Client: My target is a DUF721 domain-containing protein from an Actinomycetota bacterium: MKRVVTDFGDNGAMYAIHERWDEAVGSAISQHCRPRRLSKGELLVEVDHPGWATEVQYLEQDLLAKLVQLHPELDLRGIKVQVKRS

My starting antibody Fv: VH: QVQLKQSGAELMKPGASVKISCKATGYIFTGNTMEWVKQRPGHGLEWIGEIYPIFGATNYNEKFKGKATLTADTSSNTAYMQLSSLTSEDSAVYYCARGGKKRIGGRNVRFMDFWGQGTSVTVSS VL: DIQLTQSPASLSASVGETVTITCRASGNVNDKLAWYQQKQGKSPQLLVYNANNLADGVPSRFSGSGSGTQYSLKINSLQPEDFGNYYCQHEFLYPYTFGGGTKLELK

Co-folded model of the target and the binder:
């Protein structure tokens, strides 16, 4: 079997993560919880309202496993969740 | 004790719409999702979608987008599913189920722990 | 979408026997797998969640096991009330999906 190895760099990886974000978090949460930046295998995820932060904290524990399943070619190693100011 | 009571059976004509209710008692309605599941005779179970009643936010199985609309009324602790443009393929038993959650060893675990009695929808051909 | 394949589709067994039903996922579901029992004309009822946790009130003769893409439900010493349909279901990635079901009948 021929396998294409893709090395996207951080911008390409972010594009890939955005493409399948709803599969990981669901469309309800995705409106309020967005991947923001990937640096050295760590994904920063931003939540736009404190009311959703609790739901995202529960999601955070599984989010890395979900993203690794969706994007096995990316070297994702961690997730950080941050509430957006204002 | 958690209970989910659904509205009664519906006999519908093709092209019509139907709205099924699911009244929740015995828990804090806004604390859990409400899940919706379709079962046709002789077929398995299909997940339609879920609603977060506190926000009114929904996740749909893509197969049911445009067919099902999920809403919730937190003043009456009732979730609703509306099915539009009915066809014979929509003839089924529809369940609501509470999205149970539990924290085990620092992990969030979800499951459908309490189910309504089901609502039979029959669409005449 | 992650597909769940149950085996067998149907199964005949006698009271007192031990049976095993399997559920294979087309992708890793990270132990986010549940088992439901549905008797004729009734709603499904939760038996097992998180692969191996028994739901409240479920008899200890039921047990779940597995990880990754391979999961099983075992029923020891079948009782008359255990005959019916069994479904696996995952809640890992959207959309959630169910297995095709296993019908357990009295031999």
């Amino acid at each position: 079997m021929k396998r294409v190895v893709t090395d996207f760099g951080d911008n390409g990886a972010m594009y890939a993560i955005h493409e399948r974000w709803d599969e990981a978090v669901g469309s309800a949460i995705s409106q309020h919880c967005r991947p923001r930046r990937l640096s050295k295998g760590e994904l920063l995820v931003e939540v736009d309202h404190p009311g959703w932060a609790t739901e995202v904290q529960y999601l955070e524990q599984d989010l890395l496993a979900k993203l690794v399943q969706l994007h096995p070619e990316l070297d994702l190693r961690g997730i950080k969740v941050q509430v957006k100011r204002s | 004790q958690v209970q989910l009571k659904q509205s009664g059976a519906e006999l519908m004509k093709p092209g019509a719409s139907v709205k099924i209710s699911c009244k929740a008692t015995g828990y804090i309605f806004t604390g859990n999702t409400m899940e919706w599941v379709k079962q046709r005779p002789g077929h398995g179970l299909e997940w339609i979608g879920e609603i977060y009643p506190i926000f009114g936010a929904t996740n749909y199985n893509e197969k049911f987008k445009g067919k099902a609309t999920l809403t919730a009324d937190t003043s009456s602790n009732t979730a609703y599913m509306q099915l539009s443009s009915l066809t014979s393929e929509d003839s089924a038993v529809y369940y609501c189920a509470r999205g149970g959650k539990k924290r085990i060893g620092g992990r969030n675990v979800r499951f459908m722990d309490f189910w309504g009695q089901g609502t039979s929808v029959t669409v005449s051909s | 979408d992650i597909q769940l394949t149950q085996s067998p589709a149907s199964l005949s067994a006698s009271v007192g026997e031990t049976v095993t039903i399997t559920c294979r996922a087309s992708g890793n579901v990270n132990d986010k797998l549940a088992w439901y029992q549905q008797k004729q004309g009734k709603s499904p009822q939760l038996l097992v969640y998180n692969a191996n946790n028994l739901a409240d009130g479920v008899p200890s003769r039921f047990s779940g096991s597995g990880s990754g893409t391979q999961y099983s439900l075992k029923i020891n010493s079948l009782q008359p009330e255990d005959f019916g349909n069994y479904y696996c279901q995952h809640e890992f990635l959207y959309p959630y999906t169910f297995g095709g079901g296993t019908k357990l009948e009295l031999k």

How does it sit?

Consultant: All structures and outcomes here are computed predictions, so real binding may differ. I number sequentially along each chain, with H: for heavy, L: for light and no prefix for the target.

The Fv covers a mostly helical face. CDR-H2 lies against G26 to A28, G51, W52 and E55, while CDR-H3 reaches Y58 and Q61. CDR-L3 meets E23 to G26 and A65 to L70, and L:K32 forms a salt bridge with D62.

Client: I can only fund improvements in predicted binding. Does H:T58I + H:N59R qualify?

Consultant: It doesn't; predicted binding drops sharply, and no reliable pose remains. H:T58 hydrogen-bonds through its backbone to S27 and A28, and H:N59 bonds to both their backbones. A long arginine probably cannot copy that close fit, though isoleucine may contribute.

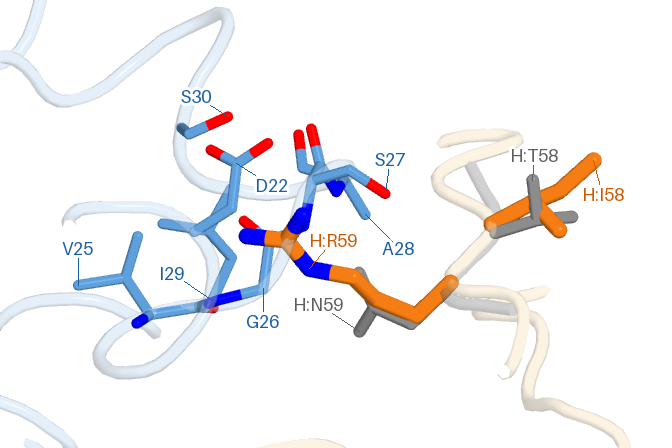
H:T58I + H:N59R overlaid on the earlier pose near G26, S27 and A28, with old side chains gray, new ones orange and target residues blue. Dashes in these pictures mark polar contacts in a single prediction; a bond that most other predictions lack is treated as absent in the text.

Client: Where does H:R103V + L:G27Q + L:Y94K stand against the current lead?

Consultant: Far behind in the prediction, without a dependable pose. H:R103 normally engages Y58 and Q61, L:G27 grazes Q69, and L:Y94 covers E23, V25 and G26. Losing arginine's reach or tyrosine's flat ring could each be responsible.

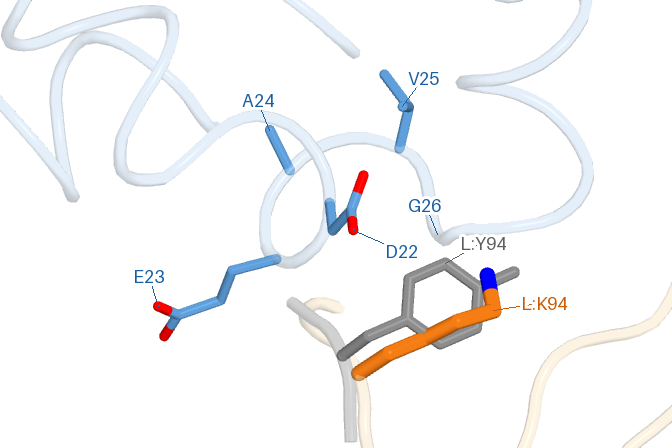
L:Y94K near E23, V25 and G26.

Client: Is H:R103L + H:G106S + L:L93V predicted to be a poorer binder?

Consultant: Yes, poorer. Both heavy positions lose their hydrogen bonds to Q61, and H:103 also leaves Y58. Leucine at L:93 rests against K66, Q69 and L70, whereas the shorter valine only brushes K66.

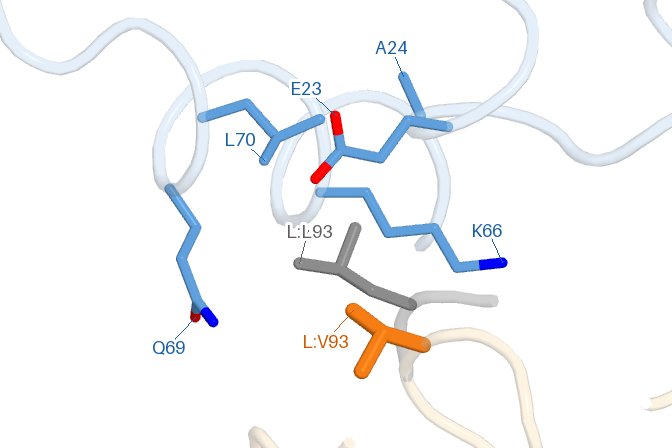
L:L93V near K66, Q69 and L70.

Client: True or false: H:P53V + L:F92W would outperform the current lead.

Consultant: True, as predicted, and it becomes the current lead. Tryptophan keeps phenylalanine's contacts with A65 and K66, extends to D62 and hydrogen-bonds to Q69. A larger ring with an NH donor plausibly suits this partly polar helix. H:53 stays off the target, but an indirect effect is possible, since neighboring H:Y52 gains contact with I29.

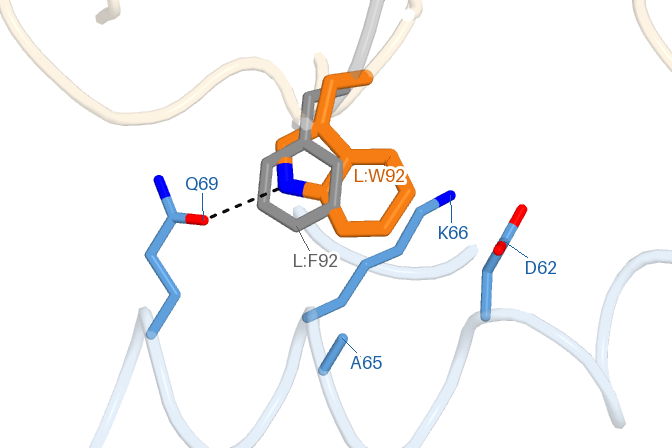
L:F92W near D62, A65, K66 and Q69.

Client: Is H:Y52W + H:N59L + L:W92F expected to bind worse?

Consultant: Yes, much worse, with no credible placement. Leucine cannot make the side-chain hydrogen bonds of H:N59, and phenylalanine lacks tryptophan's donor. A bulkier H:52 may also crowd A28, I29, W52 and E55.

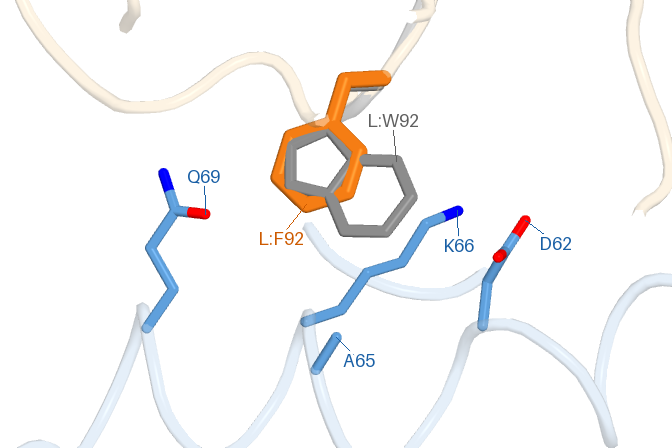
L:W92F overlaid on the earlier pose near D62, K66 and Q69.

Client: Would H:R107I + L:W92F bind more weakly or more strongly?

Consultant: More weakly, the prediction says. Phenylalanine gives up the D62 contact and the hydrogen bonds to K66 and Q69. That supports tryptophan here, although H:107 also slips from resting on Q61 to skimming it.

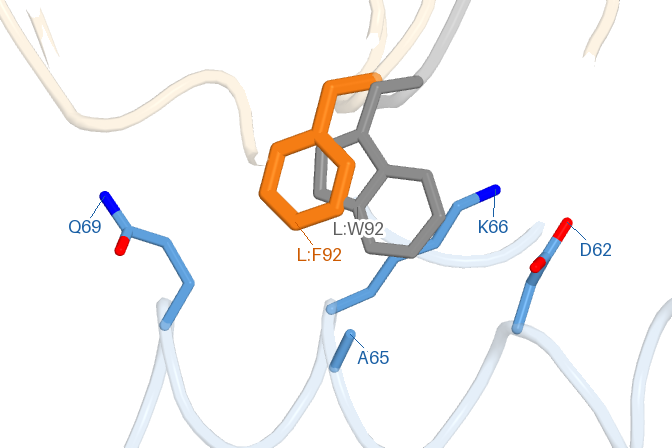
L:W92F near D62, A65, K66 and Q69.

Client: Does H:F55S + H:N59H + H:R107L earn a place in my budget?

Consultant: No; predicted binding falls steeply and the pose becomes uncertain. Serine removes the ring lying against H49, G51 and W52, and leucine replaces the arginine beside Q61. Histidine is polar, but may have the wrong shape for the bonds H:N59 makes.

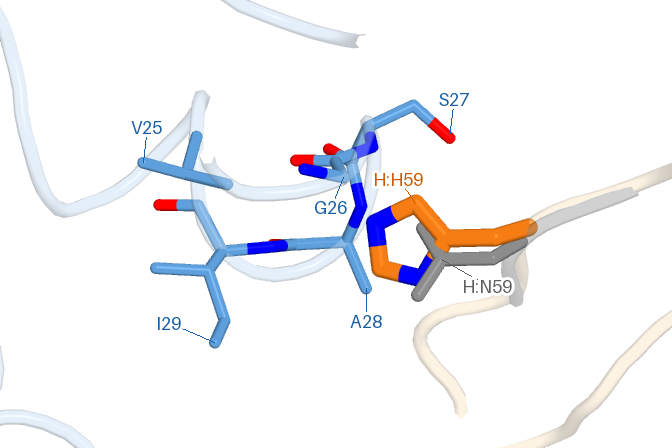
H:N59H overlaid on the earlier pose near G26, S27 and A28.

Client: Where does H:T58A + H:K101R stand?

Consultant: Ahead in predicted binding, so both edits carry forward. Lysine at H:101 only grazes T54, while arginine forms a salt bridge with E55 and lies against Y58. Its flat, charged tip seems suited to an acid beside an aromatic ring. Alanine at H:58 keeps the S27 bond, which needs only backbone. H:Y60 and H:N108 also gain hydrogen bonds, though H:Y52 loses some packing.

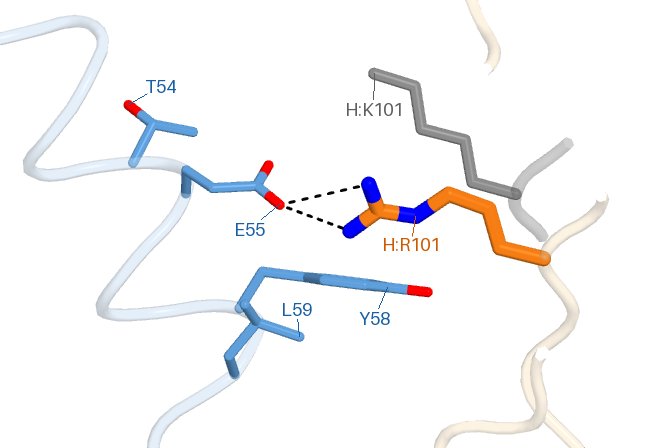
H:K101R near T54, E55 and Y58.

Client: Is H:N108Y + L:N30L a poorer binder?

Consultant: Yes, it is modelled as poorer. Tyrosine still touches Y58 but loses asparagine's hydrogen bonds to that residue's backbone and side chain. L:30 remains marginal, while nearby L:N28 loses packing and a hydrogen bond at Q69.

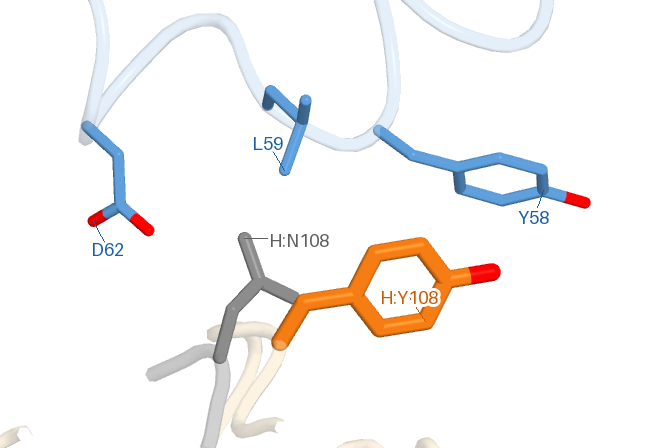
H:N108Y near Y58, L59 and D62.

Client: True or false: L:N28D + L:L93Q would beat the current lead.

Consultant: False; it is predicted to underperform badly. L:N28 hydrogen-bonds to Q69, which aspartate hardly reaches. Glutamine at L:93 leaves K66 and L70, suggesting that this patch prefers a hydrocarbon side chain. L:Y94 also loses its backbone bond to E23.

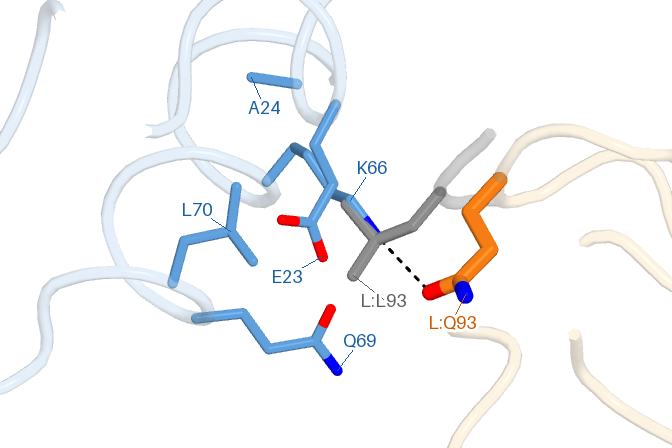
L:L93Q near K66, Q69 and L70.

Client: Is H:F55I + L:L93E worse?

Consultant: Yes, far worse by prediction, with no settled pose. Isoleucine lacks the flat face H:F55 presents to G51 and W52. Glutamate might seem a partner for K66, but it puts charge where leucine meets L70. Either could be the cause.

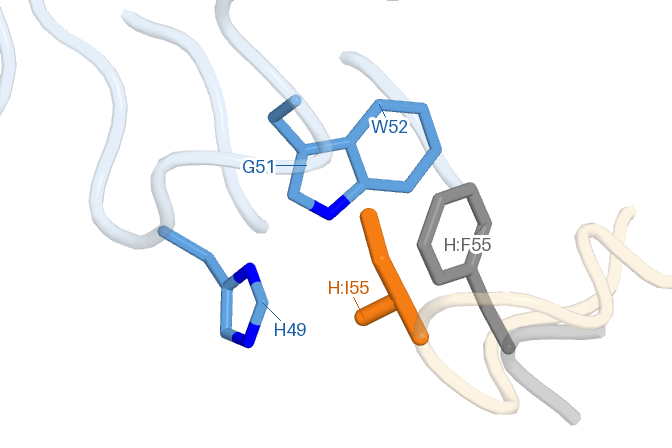
H:F55I near H49, G51 and W52.

Client: Would H:Y52R + H:R101M + H:G106L be weaker or stronger?

Consultant: Much weaker, most likely; no convincing pose is predicted. Both H:Y52 and H:R101 contact E55, and methionine cannot keep the salt bridge. Moving the charge to H:52 apparently does not compensate, and leucine may strain the loop where H:G106 passes Q61.

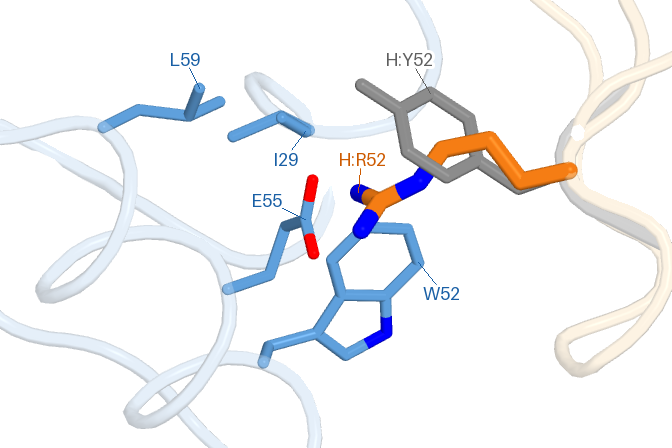
H:Y52R overlaid on the earlier pose near I29, W52 and E55.

Client: Does L:N30L + L:L93V qualify for funding?

Consultant: It doesn't; expected binding goes down a long way. Valine keeps K66 but loses L70. L:30 only skims the target, yet L:N28 again loses contacts with Q69, hinting that L:N30L disturbs its loop.

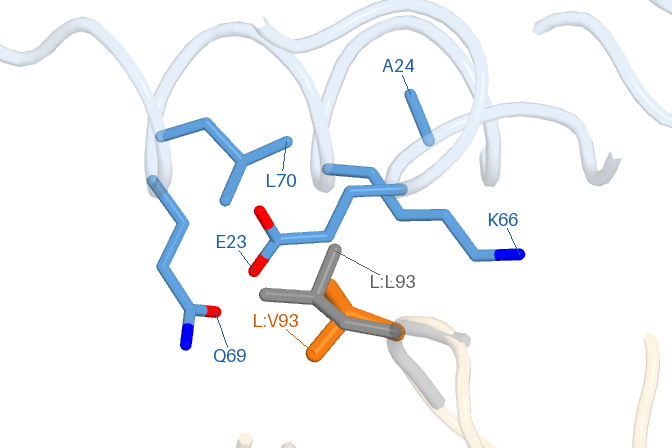
L:L93V near K66, Q69 and L70.

Client: How does H:F55H + H:G106R + H:N108A compare?

Consultant: It is predicted to trail the current lead. Histidine preserves the G51 and W52 contacts, and arginine packs against Q61 more than glycine does. Alanine loses both hydrogen bonds to Y58, the most visible cost.

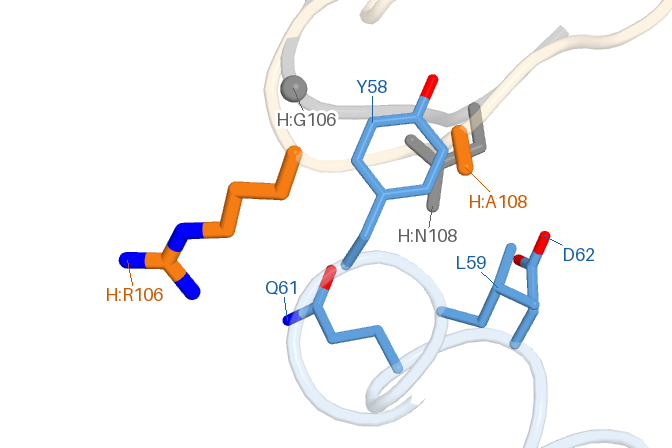
H:N108A + H:G106R near Y58, Q61 and D62.

Client: Is H:T33M + H:R110T + L:D31S a poorer binder?

Consultant: No, it is predicted to be better and becomes the current lead. None of these positions steadily touches the target, before or after, so direct contacts don't explain it. H:Y52 regains A28, I29 and W52, perhaps because the loops settle differently.

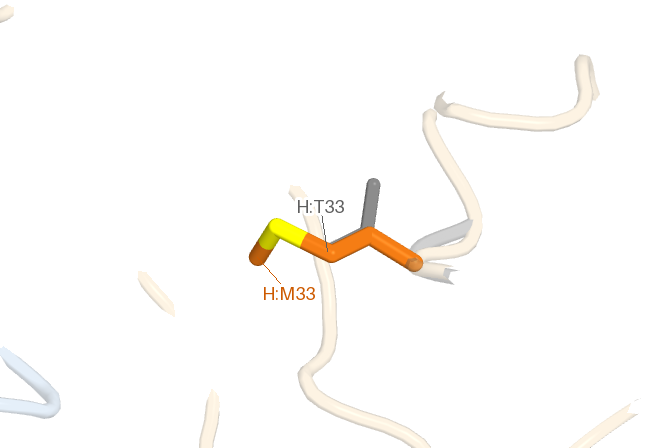
H:T33M, with no target residue close enough to draw.

Client: True or false: H:T110P + L:K32R would outperform it.

Consultant: False; the two roughly tie in the prediction, so the current lead stays. Arginine keeps lysine's salt bridge with D62, suggesting either positive side chain serves. H:110 remains out of contact.

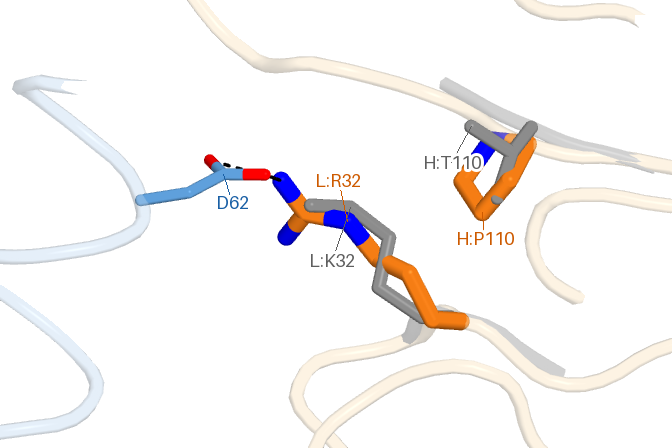
L:K32R + H:T110P, with D62 drawn.

Client: Is L:N28K + L:W92H worse?

Consultant: Yes, it is expected to bind worse. Lysine retains only the backbone bond to Q69. Histidine keeps the hydrogen bonds to K66 and Q69 but no longer covers D62 and A65, so ring size probably matters too.

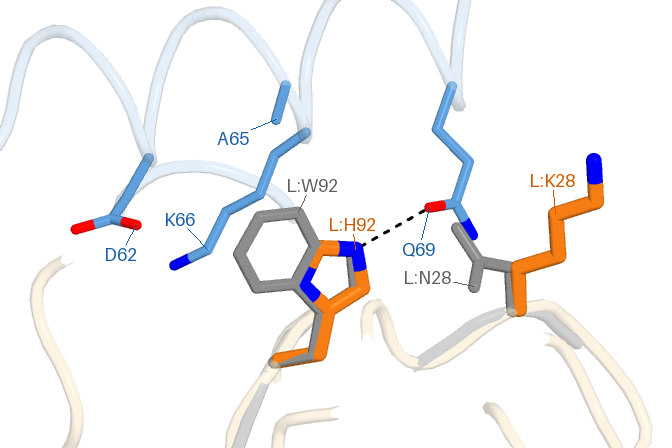
L:W92H + L:N28K near D62, A65, K66 and Q69.

Client: Which design is best overall?

Consultant: The one carrying H:T33M + H:P53V + H:T58A + H:K101R + H:R110T + L:D31S + L:F92W. Its modelled interface is confident, and it is predicted to bind far better than the start.

Its sequence: VH: QVQLKQSGAELMKPGASVKISCKATGYIFTGNMMEWVKQRPGHGLEWIGEIYVIFGAANYNEKFKGKATLTADTSSNTAYMQLSSLTSEDSAVYYCARGGRKRIGGRNVTFMDFWGQGTSVTVSS VL: DIQLTQSPASLSASVGETVTITCRASGNVNSKLAWYQQKQGKSPQLLVYNANNLADGVPSRFSGSGSGTQYSLKINSLQPEDFGNYYCQHEWLYPYTFGGGTKLELK

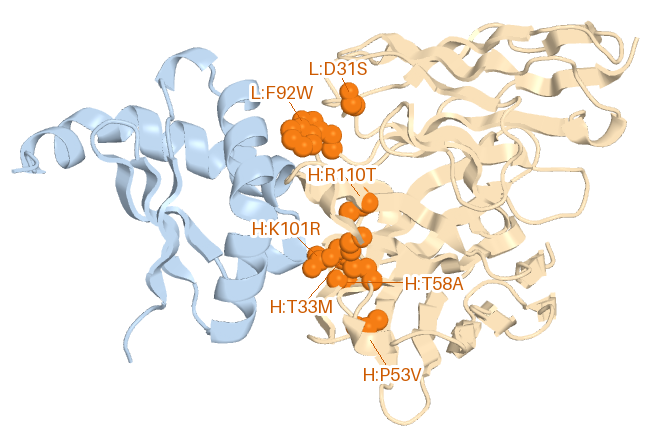
The final complex, with the target pale blue, the binder pale orange and changed side chains as orange spheres.

Client: What does this target want from a binder?

Consultant: Edits always come in groups here, so each preference is an inference. The predictions favor aromatic rings at H:52 and H:55 around W52, tyrosine at L:94 over E23 to G26, and tryptophan at L:92 along D62 to Q69. They favor leucine at L:93 against K66 and L70, arginine at H:101 and H:103 around E55 and Y58, and a positive charge at L:32 for D62.

Asparagine is preferred at H:59, H:108 and L:28, where its short amide can bond to the S27 and A28 backbone, Y58 and Q69, respectively. The predictions argue against replacing those amides, shrinking L:92, removing the ring at H:55, or making L:93 shorter, polar or charged.